The target is a bacterial protein annotated as containing an ER-bound oxygenase mpaB/mpaB'/rubber oxygenase catalytic domain. The site is built mainly from helices and mixes aliphatic and aromatic side chains with charged ones. The binder is a nanobody (VHH) of 117 residues. All structures and outcomes described here are computed, and none has been confirmed by experiment.

Target sequence: MDYFVAKDSVVRAIWGKADTVLFIFAGAAAEFAVNKAVDWLYFTGRLPADPLGRLFSTVEYARRIVFANRQGAEQAIDTIAAIHSAVEAKRGQAIPAWAYRDVLYMLIDYSIRAFELLERQLTEPEKAEVFDVFCRVGQRMGIPELPATYAAWLPDRQLHLQQDLLHSTFTTDLYRQYRKHLGPLRYRLLLQGQRLVVPAVVRQQLRLGQHSWLRAVVPLYRYSQHAALFRWLKTSLLPPTYRAQIAALDMAPAATLPQAA

Starting nanobody: QLQLVESGGGLVQAGGSMRLSCAASGFTVDFETGWHRQAPGKQRELVAKIFSGIATYDDSVKGRFTISRDNTKNTVYLQMNSLKVEDTAVYYCAAHWELALAEIEYWGQGTQVTVSS

Computed backbone of the complex, before any changes:
């Protein structure tokens, strides 16, 4: 079986655990809300009606890229590219290259940050593997000017964080939608998780504060095997409509193969 | 281009059953696909949706309607049982794809379902 992501890749360990994936998207939801490209969500004339559904849809495509055979992964990437091209055609403008890079870089950065928060430190070769996998995705999508190496990526990521963020009315509206869909308790837990995973510049832009009481829980989580308690807490943190999607995040790799052409 | 073609609508007596089909062409990758309906004088409403084997239903149809996907035919089905007169509507198939920079939506032409008493 030929795979887009090698079976022994650390990327499969990162994306094969629901808690890590949830923190990846908590961080991405925070950074994207202050990214200057956020107006592309609003371009179609609709406010985001289901930002959690959008996140879980994105998770499904990412899981296909990571876990499916090469053909299925490449079809998922090509579909992502085709949908973005359709949006560009409708708007009459191309999405800027820096915006495509920023979304890709969020996936790289938050994969590393979430895994290191919840599990262990990654080695430099493991971080390079995370970068290489997502750069191959970006290359197939035709995203220009991607760094050649993880080492070159680090300063480029920092430059994008300095240049591409702006707290705007779209930021405020996205957080209003998060609160609406989560309710006040789950919303506060989202903010606590975001404080742990986002870079300092994102935390400052969103005024999230520096301290999270969840930080005290992380050491216990790392060494605890009380899966039932953490599963219960995890399912209680998301609306009931997403329980099946949460359970699916912990499924064994290769359990789902995409329909091949 | 993604195209959605509905079939299976028609006239059925109350208490009966009917199966709607939505055949997708243009992509082979799974989309979030759903059925919406619009009764005369009412706004279009979601009936059921499915993505990656996970189905969601409107409360008014839970236990009566079942949505499913046949990946080999790239077709989504809506099995409607115990039909009521208030289920009379034009039923539309819709596909949605949402991602960080993009949202896109495709609709079928619609198929009429009429439930007689």

Residues are numbered sequentially along each chain, without an antibody numbering scheme. In the starting complex, CDR3 residues W97 to I104 lie against a surface that includes target F32, R54, Y61, I80, I83, H84 and V103. CDR1 meets target Y61, R64 and T79, while CDR2 reaches target E60, A244 and Q245. Each variant is made from, and compared with, the baseline, meaning the best design up to that point.

The binder with E98S, in CDR3, should bind the target about as avidly as the baseline. The glutamate rests against target R54, and serine keeps that contact while adding backbone hydrogen bonds to target S57 and T58. A negative charge therefore seems dispensable here, although the added bonds bring no evident benefit. The baseline keeps E98.

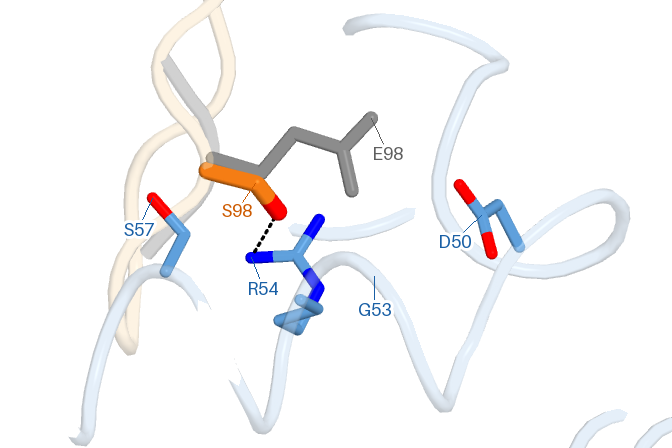
E98S beside target D50, G53, R54 and S57, with the old side chain in gray, the new one in orange and target residues in blue. In every panel, a dashed line is a polar contact in that particular model; only those that persist from model to model count as bonds in the text.

Engagement of the target by the L99F variant is predicted to remain much the same. This CDR3 leucine sits against target T58, I80 and H84 and makes a backbone hydrogen bond to target R54. Phenylalanine keeps the packing and extends it to target Y61, but gives up the bond. Elsewhere, binder L101 gains target A37, binder F27 leaves target A82, and binder S52 loses its hydrogen bond to target E60. The gains and losses may simply cancel, and the baseline is unchanged.

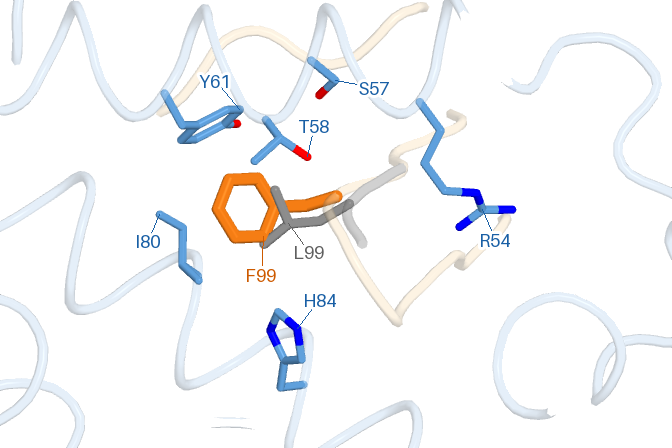
L99F with target R54, S57, T58, Y61, I80 and H84.

For L99Y, the model expects binding to fall. The variant cannot be placed reliably on the target, so there are no new contacts to compare with those of leucine. Tyrosine differs from the tolerated phenylalanine only by a hydroxyl, which suggests that the space near target I80 and H84 accepts a ring but not the extra length or polarity of that group. The mutation is dropped.

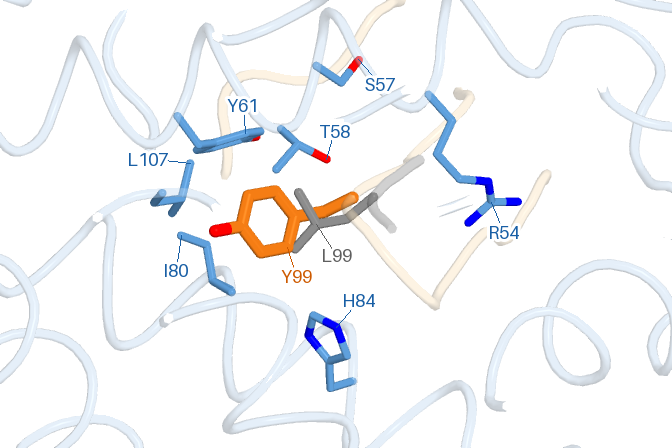
L99Y among target T58, Y61, I80, H84 and L107.

Swapping in S52G/I54L is expected to leave the nanobody a roughly equal binder. In CDR2, S52 hydrogen-bonds to target E60, and I54 leans on target A244 and Q245. Neither replacement holds a consistent contact with the target. Since these interactions disappear at no apparent cost, they probably contribute little. The baseline retains S52 and I54.

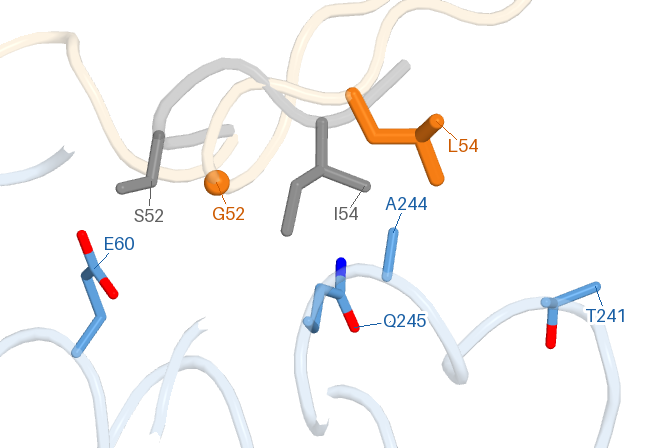
S52G/I54L near target E60, T241, A244 and Q245.

The binder with A100P should bind more avidly than the baseline. Alanine at this CDR3 position touches only target V103, whereas the proline ring also reaches target F32 and T58. Proline plausibly fills a largely nonpolar space more completely, and its restricted backbone may steady the loop. The gain comes even though binder A102 loses a backbone hydrogen bond to target R54, binder F27 leaves target A82, and binder D30 ends up near the like charge of target E60. A100P enters the baseline.

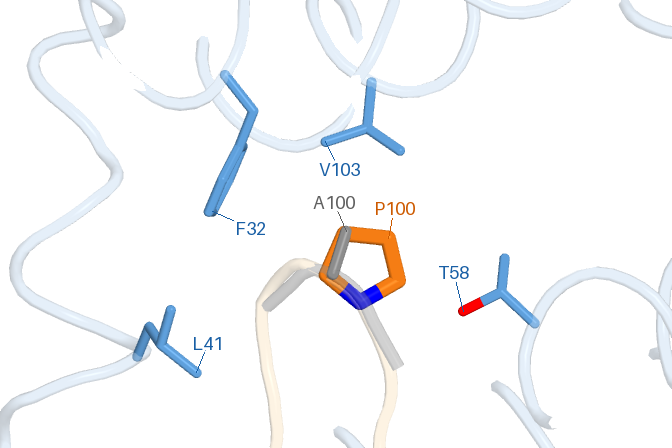
A100P with target F32, L41, T58 and V103.

Predicted engagement by the I54L variant persists essentially unchanged. Isoleucine lies against target A244 and Q245, while leucine, with its branch one carbon farther out, only grazes target T241. This again suggests that the packing at this CDR2 position matters little, and I54 stays.

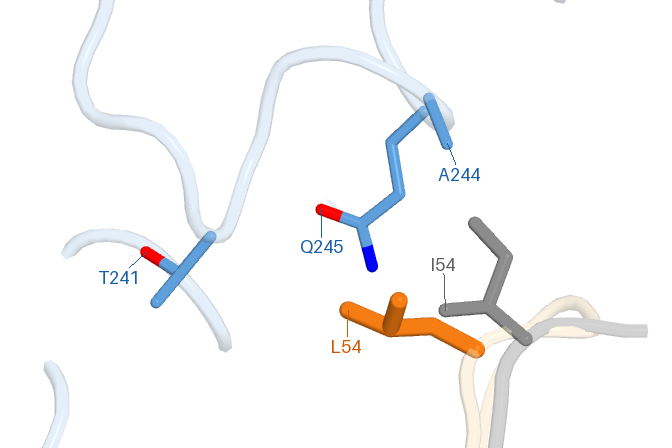
I54L beside target T241, A244 and Q245.

For F31W, in CDR1, the model expects binding to hold. In the current baseline the phenylalanine only brushes target Y61. The larger indole settles against target Y61 and R64, and binder D30 is no longer close to target E60. These changes look favorable, so the contacts do not explain the lack of a gain. F31W is not carried forward.

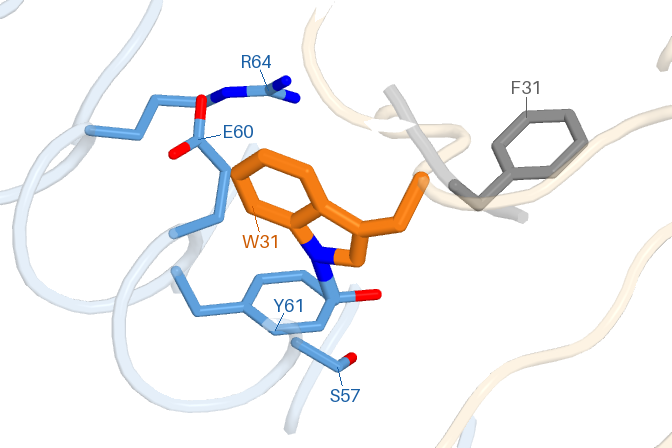
F31W with target S57, E60, Y61 and R64.

Swapping in L99K/A102G is predicted to make the nanobody a far weaker binder. In the baseline, binder L99 nestles among target Y61, I80, I83 and H84, and binder A102 touches target H84 and V87. The variant yields no trustworthy bound structure. Lysine would bring a charge into mostly hydrophobic surroundings, while glycine would remove a packing methyl group and loosen CDR3. Either or both could be responsible, and neither is kept.

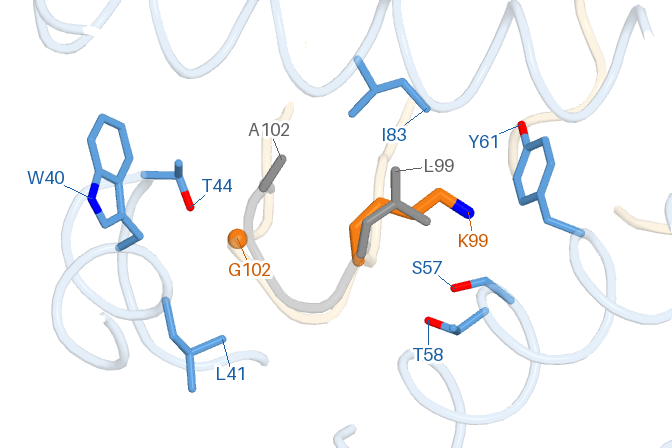
L99K/A102G with target W40, L41, T44, S57, T58, Y61 and I83.

The binder with D30R/I54L should bind far less avidly than the baseline. Beforehand, binder D30 lies near target E60 and binder I54 meets target A244 and Q245; afterwards, the binding mode is too uncertain to describe. I54L alone is neutral on this same baseline, which points to D30R, or its combination with I54L, as the cause. Arginine might look like a natural partner for target E60, but target R64 is also close and pairs with binder D30 in the starting complex. Repulsion from that arginine, or simple bulk, could account for the loss. The pair is set aside.

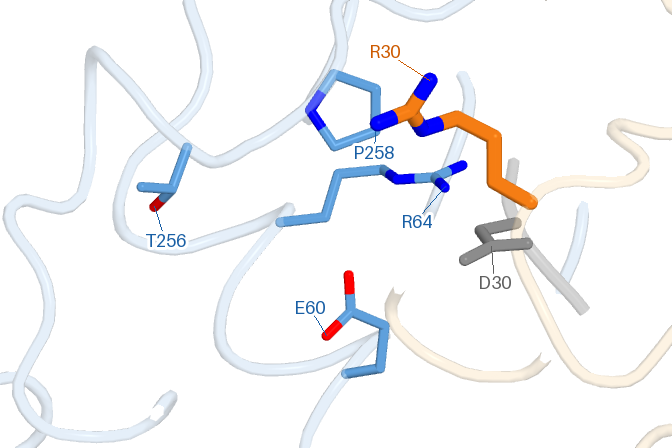
D30R near target E60, R64, T256 and P258.

Engagement by the T28G variant is computed to stay about level. This CDR1 threonine makes only glancing contact with target Q75 and T79, and glycine is similarly peripheral, skimming target R64 and Q75. There appears to be little here to lose by removing the side chain. The baseline keeps T28.

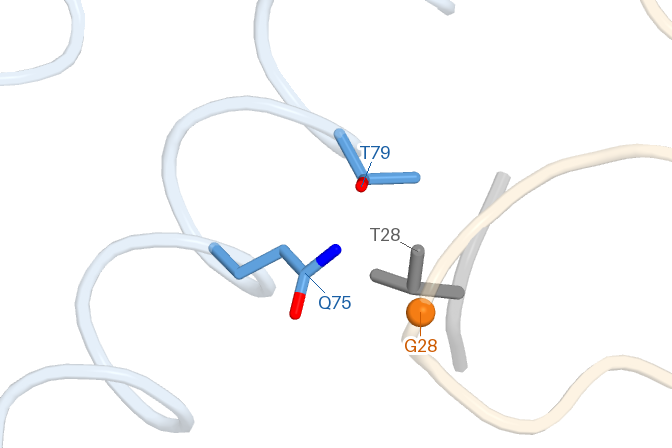
T28G beside target Q75 and T79.

For L101Y, the model expects binding to drop. This CDR3 leucine fits into a hydrophobic cluster formed by target F32, I95, A99, Y100 and V103. No dependable complex emerges with tyrosine, so the cause can only be inferred: a longer, rigid ring with a polar tip may fit poorly in a space that suits a branched aliphatic group. Leucine is retained.

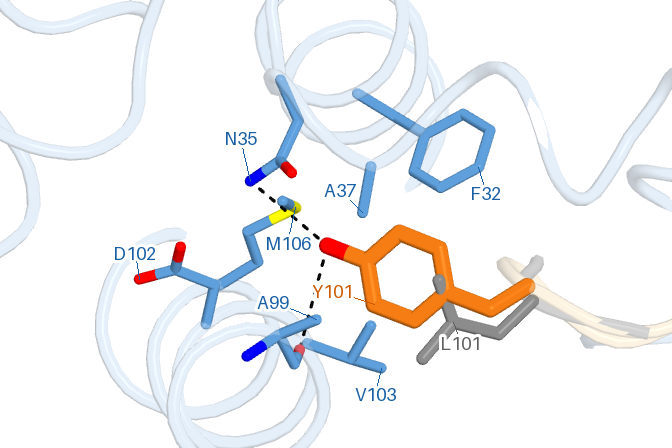
L101Y among target F32, N35, A37, A99, D102, V103 and M106.

Swapping in I54Q is expected to give about as good a binder as the baseline. Glutamine gives up the packing against target A244 and Q245, keeping just a faint touch on the former. With both leucine and a polar amide tolerated, this position seems not to depend on hydrophobic contact. The baseline does not change.

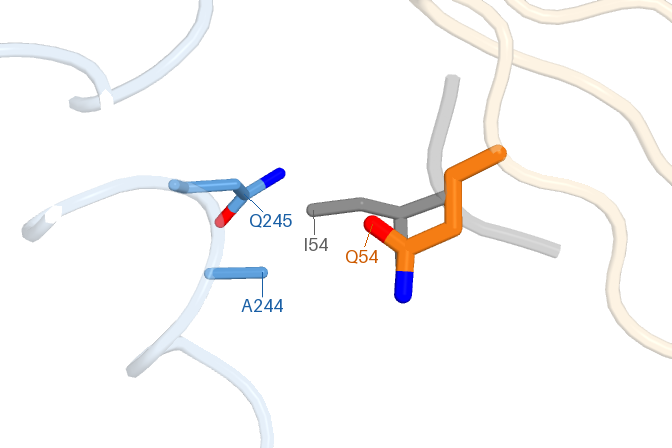
I54Q beside target A244 and Q245.

The binder with E98S/L99F should bind more avidly than the baseline. In the A100P background, binder E98 forms a salt bridge with target R54 and hydrogen-bonds to its backbone. Serine loses both interactions but still rests against that arginine, and its backbone hydrogen bonding extends from target S57 to T58 as well. Phenylalanine occupies the leucine's place among target Y61, I80, I83 and H84, without the backbone bond to target R54.

The effects spread to CDR1, where binder F27 gains target I83, binder F31 gains target F56, and binder D30 trades its proximity to target E60 for a hydrogen bond to target Y61. Binder F51 and P100 lose target S57 and T58, respectively. Each mutation is neutral alone in the starting design, so the benefit may depend on their pairing, on P100, or on both. One possibility is that the smaller serine lets the loop settle around the larger ring. Both mutations join the baseline.

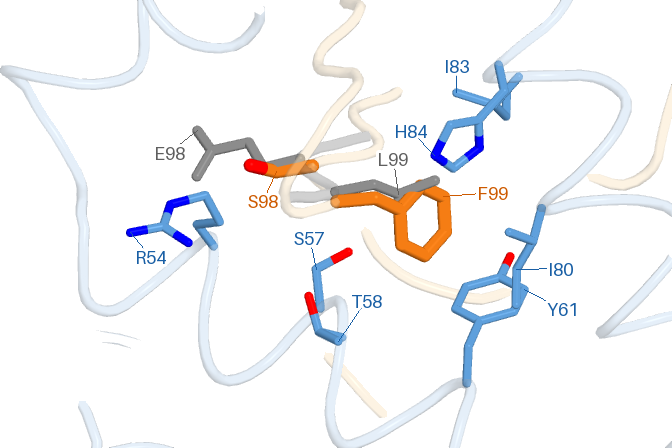
E98S/L99F with target R54, S57, T58, Y61, I80, I83 and H84.

Engagement of the target by the F31G variant is predicted to intensify. In this baseline the phenylalanine lies across target F56, S57, E60 and Y61. Glycine surrenders that packing and makes a backbone hydrogen bond to target Y61. Binder F51 shifts from target F56 and Q245 to target S57 and E60, and binder P100 regains target T58. Removing the ring may let the CDR1 backbone approach more closely and free room for binder F51, which would also fit the lack of benefit from tryptophan. F31G is carried forward.

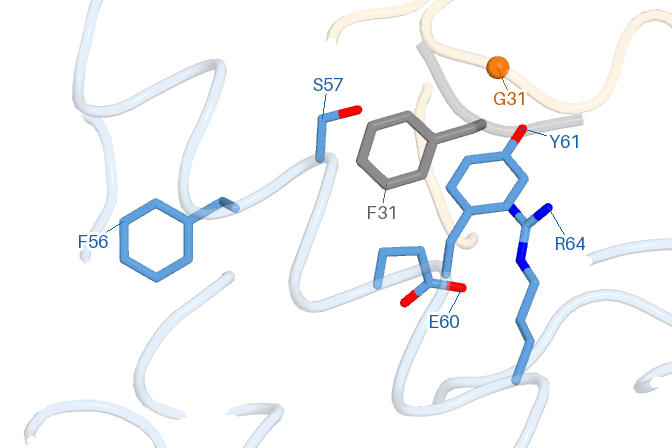
F31G with target F56, S57, E60, Y61 and R64.

The best design overall is F31G/E98S/L99F/A100P. It is predicted to bind far better than the starting nanobody, although its modelled interface carries only moderate confidence.

Final nanobody: QLQLVESGGGLVQAGGSMRLSCAASGFTVDGETGWHRQAPGKQRELVAKIFSGIATYDDSVKGRFTISRDNTKNTVYLQMNSLKVEDTAVYYCAAHWSFPLAEIEYWGQGTQVTVSS

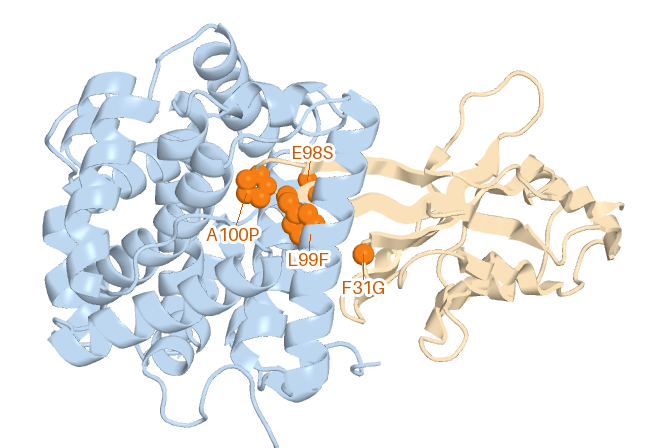
The whole final complex, with the target in pale blue, the binder in pale orange and the side chains that differ from the start as orange spheres.

For this target, the predictions favor a CDR3 with a closely fitted hydrophobic center. Binder W97 and F99 cover the surface around target Y61 and I83, with position 99 accepting leucine or phenylalanine and doing best as phenylalanine between S98 and P100. Proline at binder position 100 and leucine at 101 suit the patch around target F32 and V103, while binder A102 and I104 extend the packing to target V87. Charged partners flank this center in the final model: binder D30 pairs with target R64, binder E32 with target R46, and binder E103 with target R46 and R54. The roles of binder E32, W97, E103 and I104 rest on modelled contacts alone.

In CDR1, the predictions favor keeping aspartate at position 30 and, with this CDR3, placing glycine at 31. Binder positions 28, 52 and 54 tolerate the substitutions tried but gain nothing from them. The changes to avoid are tyrosine at binder position 99 or 101, the L99K/A102G pair, and most likely arginine at position 30.